The target is a chorismate mutase domain-containing protein from Rhodococcus.

Target sequence: MNPLASLESNNRSITIEFGELHHEIDNIDAEILAAIVRRTELARRVAAAERVCGSTGTRYKRDLAVIHRFGALGKQGHLLGGLLIRLAHSTSTAEPAPQIRPEEGFS

Starting minibinder sequence: SDEILREALILMELYVEDAIEEAGGKGEEEIEEIFREYKRAVIRGMEEEGMPDEELEAYASRQFDKALEAALRAIAAARQ

Backbone model:
């Protein structure tokens, strides 16, 4: 039995395991992105329907539930939930160049 | 309850930012109405979710009033 062959086999196994983990993370990131895109589309459709129907008082409850749900990930989860809500209200067209705003009151 | 307060503050700040964005390019009367409606939505939402706290509601009201004042000042500056 060659002990050098055993060490080389173990190193190769560790390298393959790292590659598989990176690949799995990449796949999960793609799934997360696709889910965020779909969520954003659905949330914008709900917002548009609310404007047409004049529905009030339900947006706050839904937004609070999103913030609370993502709180399971701690403080960063709260921020993530907030970003998801903001995506629903941002412009969906290609962004123009940043516009200059008055420095007072908004900086 | 500490978690609920934190969540309410995050959402209040989000709604202030939404009001600012919606107010862009509007006149004074429309800006005032936008901020009034967002403030009402936040305060009513806090009450309906069982978070009636006079200090929290007063704080939220002040944040909307400060943001409204800043928006109106920006319009006045732009007219020069």
């Amino acid at each position: 039995m060659n002990p050098l062959a055993s060490l080389e086999s173990n190193n190769r196994s560790i390298t393959i395991e790292f590659g598989e983990l990176h690949h799995e993370i990449d796949n999960i990131d793609a799934e997360i992105l696709a889910a965020i895109v779909r969520r954003t589309e659905l949330a914008r459709r709900v917002a548009a329907a609310e404007r047409v129907c004049g529905s009030t008082g339900t947006r706050y409850k839904r937004d609070l539930a999103v913030i609370h749900r993502f709180g399971a990930l701690g403080k960063q989860g709260h921020l993530l939930g907030g970003l998801l809500i903001r995506l629903a209200h941002s412009t969906s067209t290609a962004e123009p160049a940043p516009q200059i705003r008055p420095e007072e009151g908004f900086s | 309850s500490d978690e609920i307060l934190r969540e309410a503050l995050i959402l209040m700040e989000l709604y202030v930012e939404d009001a600012i964005e919606e107010a862009g390019g509007k006149g004074e009367e429309e800006i005032e109405e936008i901020f009034r409606e967002y403030k009402r939505a936040v305060i009513r939402g806090m009450e309906e979710e069982g978070m009636p706290d006079e200090e929290l509601e007063a704080y939220a009201s002040r944040q909307f009033d400060k943001a409204l004042e800043a928006a109106l000042r920006a319009i006045a500056a732009a007219r020069q």

All structures and binding effects here are computed predictions, not measurements.

Binding with E to S at position 21 and A to F at position 74 is predicted to hold. Neither binder position keeps a stable contact with the target before or after, which may be why the replacements matter little even though the binder shifts. The starting design remains the current lead.

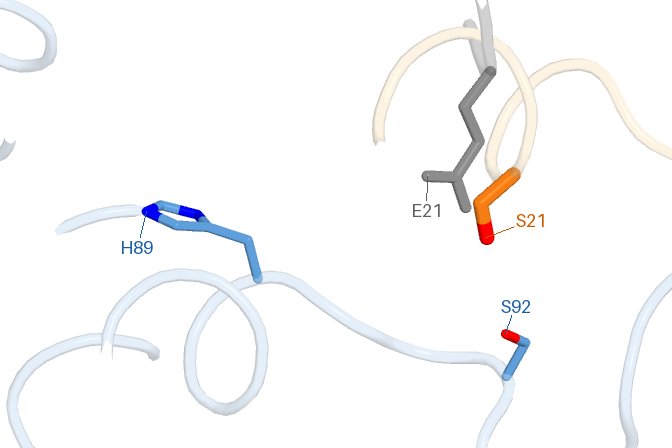
E to S at position 21 with target H89 and S92, showing the old side chain in gray, the new one in orange and the target residues in blue. Here and below, any dashes link polar atoms that lie close in one sampled model; some don't hold up in repeat predictions, and the text doesn't count them.

Mutant 2, E to L at position 7: predicted binding deteriorates versus the current lead. Binder E7 lies against target I67, H68 and H78 and hydrogen-bonds to both histidines. Leucine touches the same residues, but its side chain cannot form those bonds. The binder shifts, bringing its L11 onto target I67 and I85 and taking its I10 off target H78. The new packing apparently does not repay the lost hydrogen bonds, and E7 stays.

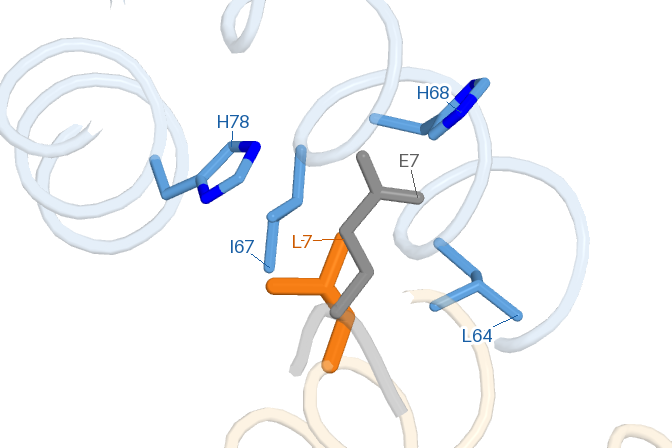
E to L at position 7, with target L64, I67, H68 and H78.

The model suggests that A to L at position 71 leaves affinity for the target where it was. This site on the binder's third helix does not engage the target with either side chain, and the replacement is not kept.

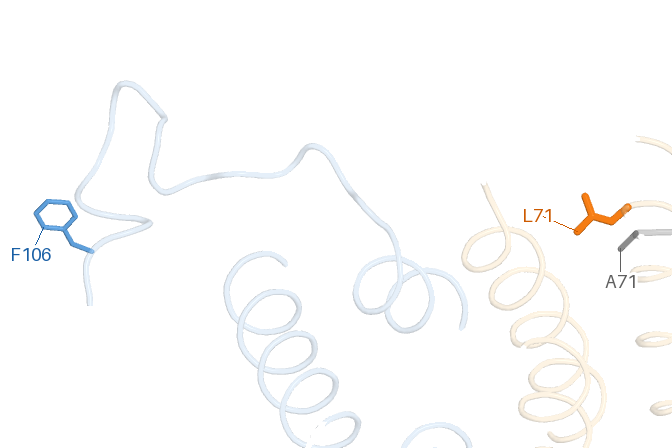
A to L at position 71, with target F106.

Binding with E to G at position 7 and L to F at position 14 is predicted to worsen sharply. In the current lead, E7 bonds to target H68 and H78, and L14 rests against target R86. The mutant cannot be placed reliably, so its contacts are unknown. Glycine removes the bonding side chain and tends to weaken helices, while phenylalanine adds bulk, but their effects cannot be separated. Both are dropped.

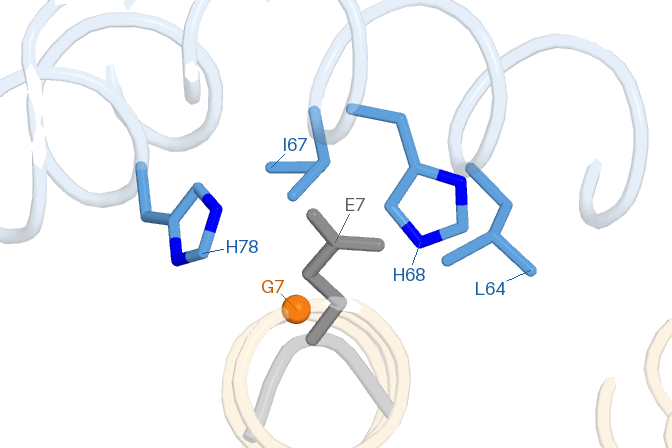
E to G at position 7, with target L64, I67, H68 and H78.

Mutant 5, E to T at position 7 and A to I at position 41: computed binding deteriorates versus the current lead. Binder T7 touches target L64 and I67 but loses both histidines. Position 41, on the second helix, trades a faint contact with target Y60 for packing against target T56. The lost hydrogen bonds are again a plausible cause, though I41 may contribute. Neither replacement is kept.

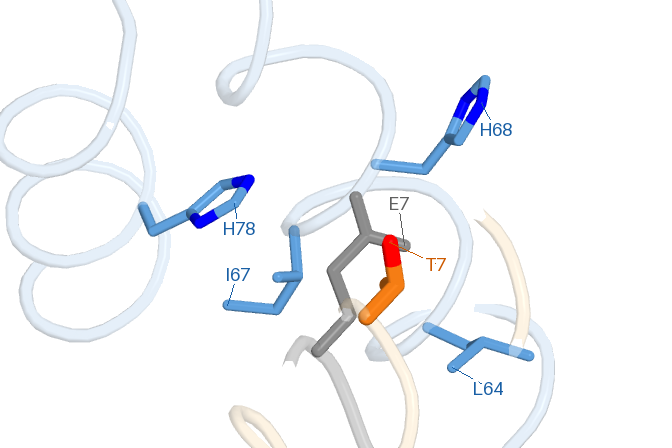
E to T at position 7, with target L64, I67, H68 and H78.

The model suggests that V to A at position 42 leaves affinity lower than before. Both side chains only graze target Y60, so the contacts do not explain the loss. The binder keeps V42.

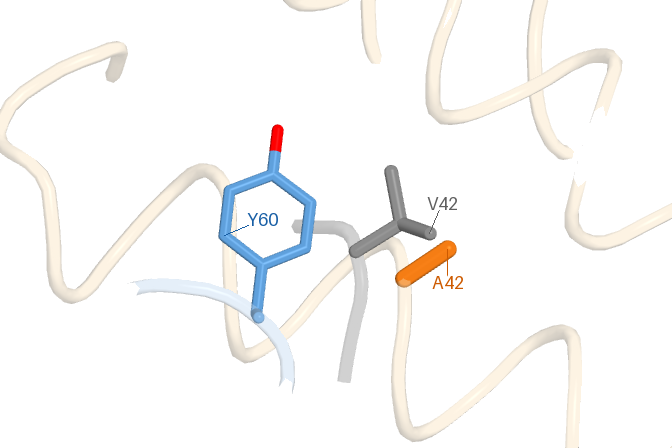
V to A at position 42, with target Y60.

Binding with E to T at position 17 is expected to hold. The salt bridge from binder E17 to target R86 gives way to a glancing contact, while binder Y15 and M51 gain packing against target D63 and L64, respectively. The bridge may be worth little, or those gains may offset it. The current lead is unchanged.

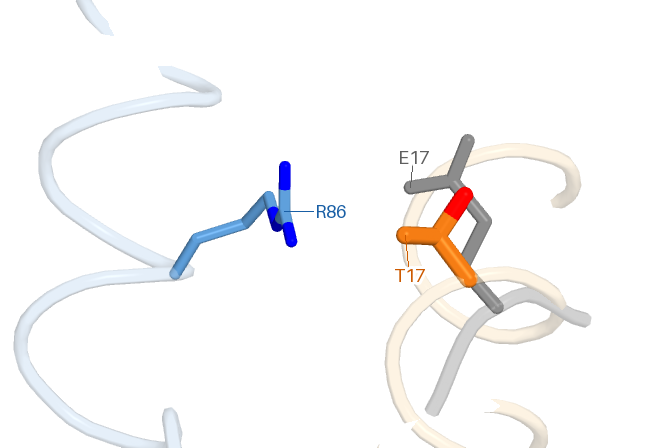
E to T at position 17, with target R86.

Mutant 8, D to M at position 18 and E to D at position 49: predicted binding improves over the current lead. Binder D18 forms a salt bridge with target R59, whereas M18 lies against target I85, R86 and H89. Binder E49 rests on target Y60, K61 and L64, and the shorter D49 only brushes the last two. As the binder shifts, its V42 settles on target Y60 and its Y15 on target D63, while its L14 leaves target R86. Methionine's flexible, nonpolar chain plausibly suits its new patch, but neither replacement is tested alone. This mutant becomes the current lead.

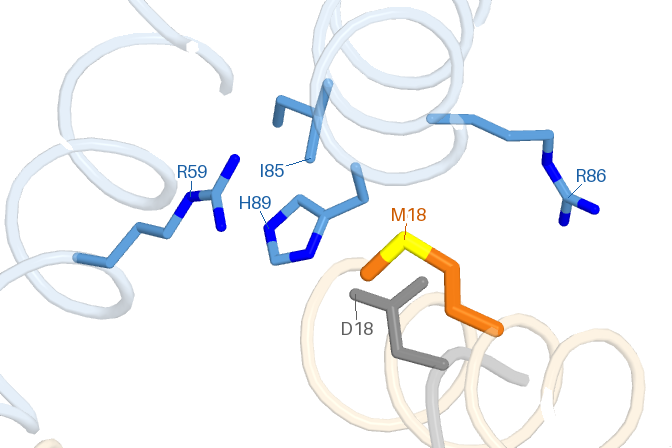
D to M at position 18, with target R59, I85, R86 and H89.

The model suggests that I to K at position 10 leaves affinity where it was. Lysine loses the isoleucine's contact with target H78, while binder A8, Y15 and M46 make new contacts with target Y60, perhaps in compensation. The binder keeps I10.

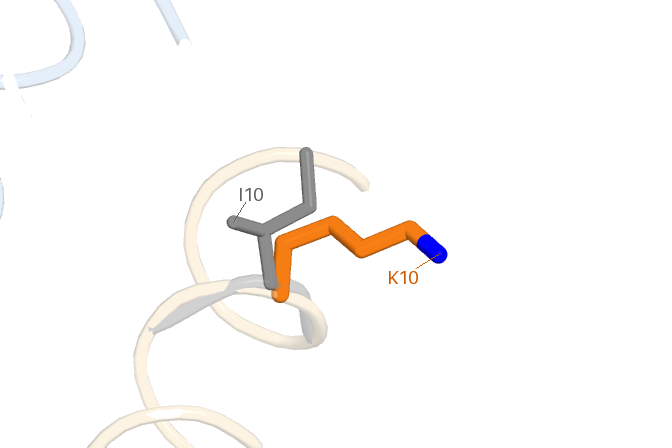
I to K at position 10, with the old binder laid onto the new pose and no target residue near enough to draw.

Binding with L to T at position 14 is predicted to improve. Binder L14 touches target G82 and I85, and T14 keeps both and adds target R86. Binder E17 also comes to rest against that arginine. A smaller, partly polar side chain may let the first helix sit more snugly here. This mutant becomes the current lead, carrying T14, M18 and D49.

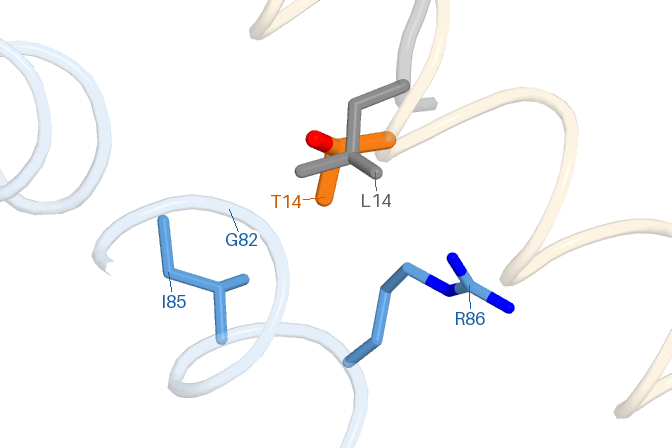
L to T at position 14, with target G82, I85 and R86.

Mutant 11, E to Q at position 17: modelled binding holds steady versus the current lead. Both side chains lie along target R86, again suggesting that a negative charge is optional here. Binder R6 approaches the likewise positive target K75 without an evident net cost. The replacement is not kept.

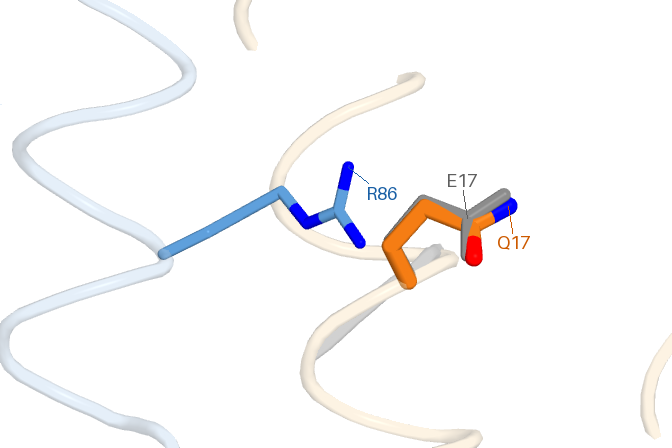
E to Q at position 17, with target R86.

The model suggests that G to T at position 50 leaves affinity far lower than before. This binder loop position has no lasting target contact in either form, yet the binder moves, and target Y60 loses its packing with binder Y15 and meets binder S61 and F64 instead. Glycine may allow a turn that threonine strains, disturbing the interface indirectly. The binder keeps G50.

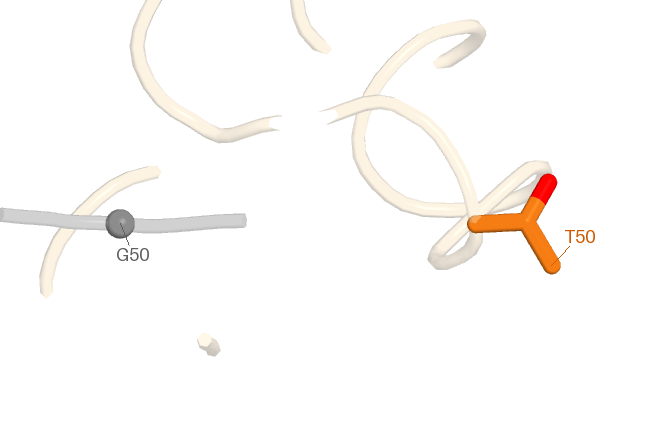
G to T at position 50, with the old binder laid onto the new pose and no target residue near enough to draw.

Binding with E to P at position 3 and G to M at position 50 is predicted to worsen. Binder E3 skims target H78 and P3 does not, although binder R6 now touches that histidine. Position 50 still makes no stable target contact. Losing the loop glycine could again be responsible, but proline may also disturb the first helix. Both replacements are dropped.

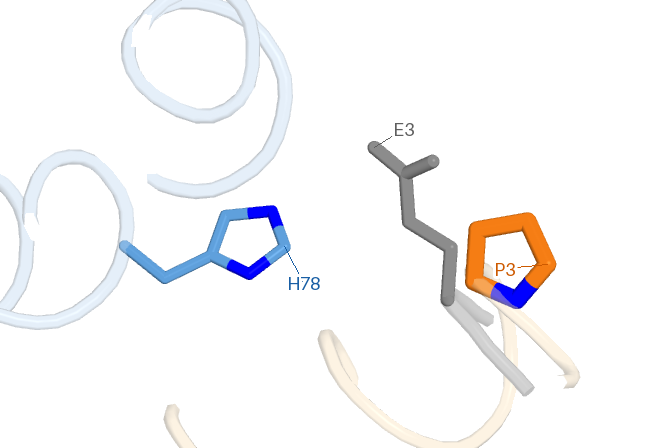
E to P at position 3, with target H78.

Mutant 14, E to A at position 32 and Y to A at position 38: predicted binding holds steady versus the current lead. Binder position 32 is off the interface either way. Binder Y38 hydrogen-bonds to target H89 and alanine loses that contact, so the bond appears dispensable. The current lead stands.

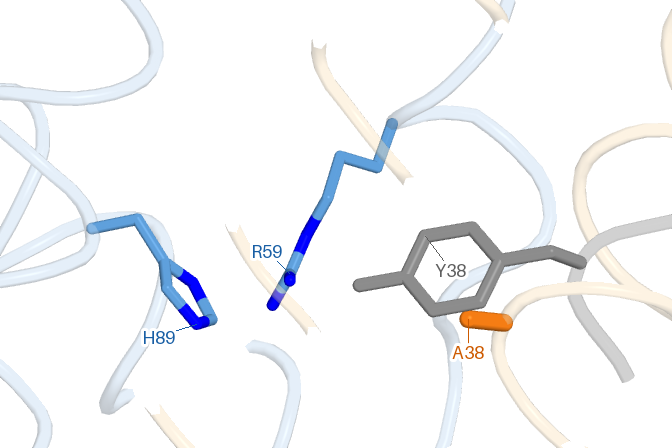
Y to A at position 38, with target R59 and H89.

The model suggests that E to K at position 47 leaves affinity unchanged. Neither side chain engages the target from this site on the second helix, which probably explains why the charge reversal is tolerated. It is not carried forward.

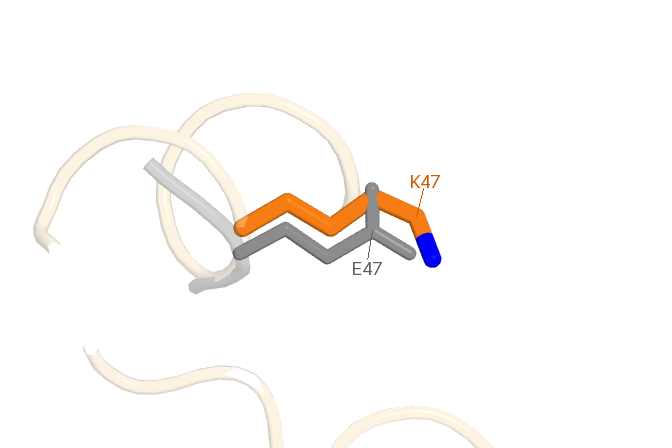
E to K at position 47, with no target residue near enough to draw.

Binding with V to K at position 42 is predicted to worsen greatly. Binder V42 sits against target Y60, whereas K42 puts a positive charge near target R59. Binder Y15 also loses its packing with target Y60. Binder M12 and M46 move onto that tyrosine, and binder D49 hydrogen-bonds to the backbone of target K61, but repulsion and the lost packing seem to outweigh these gains. The valine stays.

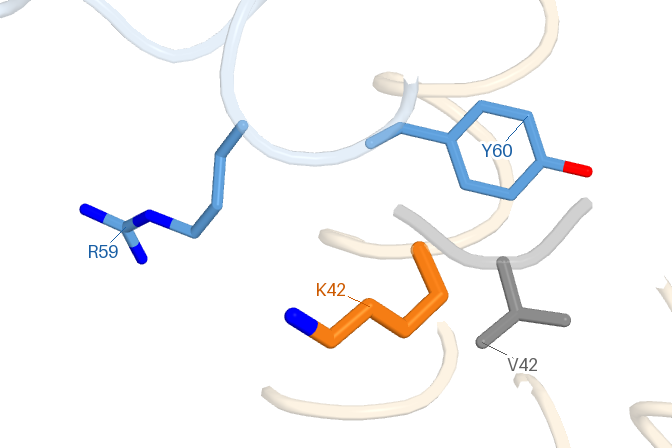
V to K at position 42, with target R59 and Y60.

Mutant 17, D to Q at position 49: computed binding holds steady versus the current lead. Binder D49 touches target K61, while the longer, neutral Q49 reaches target Y60 and L64 instead. The exchange appears even, and D49 stays.

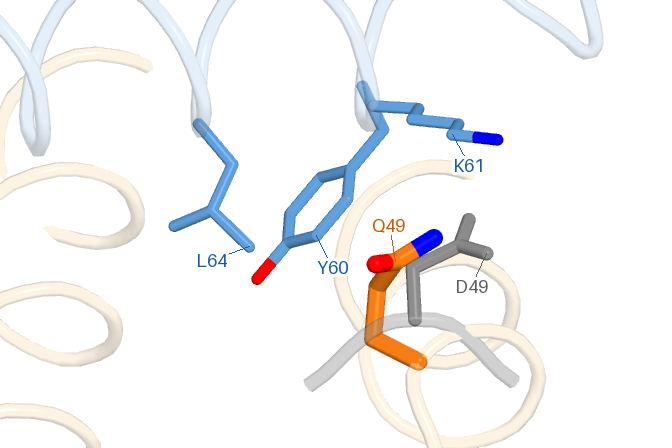
D to Q at position 49, with target Y60, K61 and L64.

The best design overall is mutant 10, which combines L to T at position 14, D to M at position 18 and E to D at position 49. It is predicted to bind far better than the starting design, and its interface is modelled with confidence.

Final sequence: SDEILREALILMETYVEMAIEEAGGKGEEEIEEIFREYKRAVIRGMEEDGMPDEELEAYASRQFDKALEAALRAIAAARQ

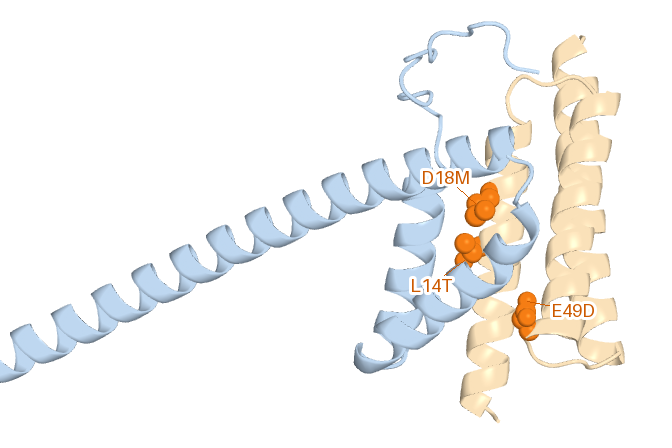
The whole final complex, with the target in pale blue, the binder in pale orange and the side chains that differ from the start as orange spheres.

The predictions favor a binder whose first helix carries most of the interface. At position 7 they favor glutamate, which reaches target H68 and H78 with hydrogen bonds. At position 14 they prefer threonine to leucine against target G82, I85 and R86. Methionine at position 18 appears to suit target I85, R86 and H89, though its benefit is seen only together with binder D49. Binder L11 lies against target Y60, D63, L64 and I67, and binder Y15 both packs and hydrogen-bonds with target Y60 and D63. Both look central, but neither is tested by replacement.

Beyond that helix, the predictions favor a compact hydrophobic side chain larger than alanine at binder position 42, here valine against target Y60, and glycine in the loop at position 50. Binder positions 10, 17, 38 and 49 touch the target yet tolerate the replacements tried. The changes to avoid, by these predictions, are giving up the histidine hydrogen bonds at position 7, shrinking position 42 or making it positive beside target R59, and replacing the loop glycine, even though it makes no stable target contact of its own.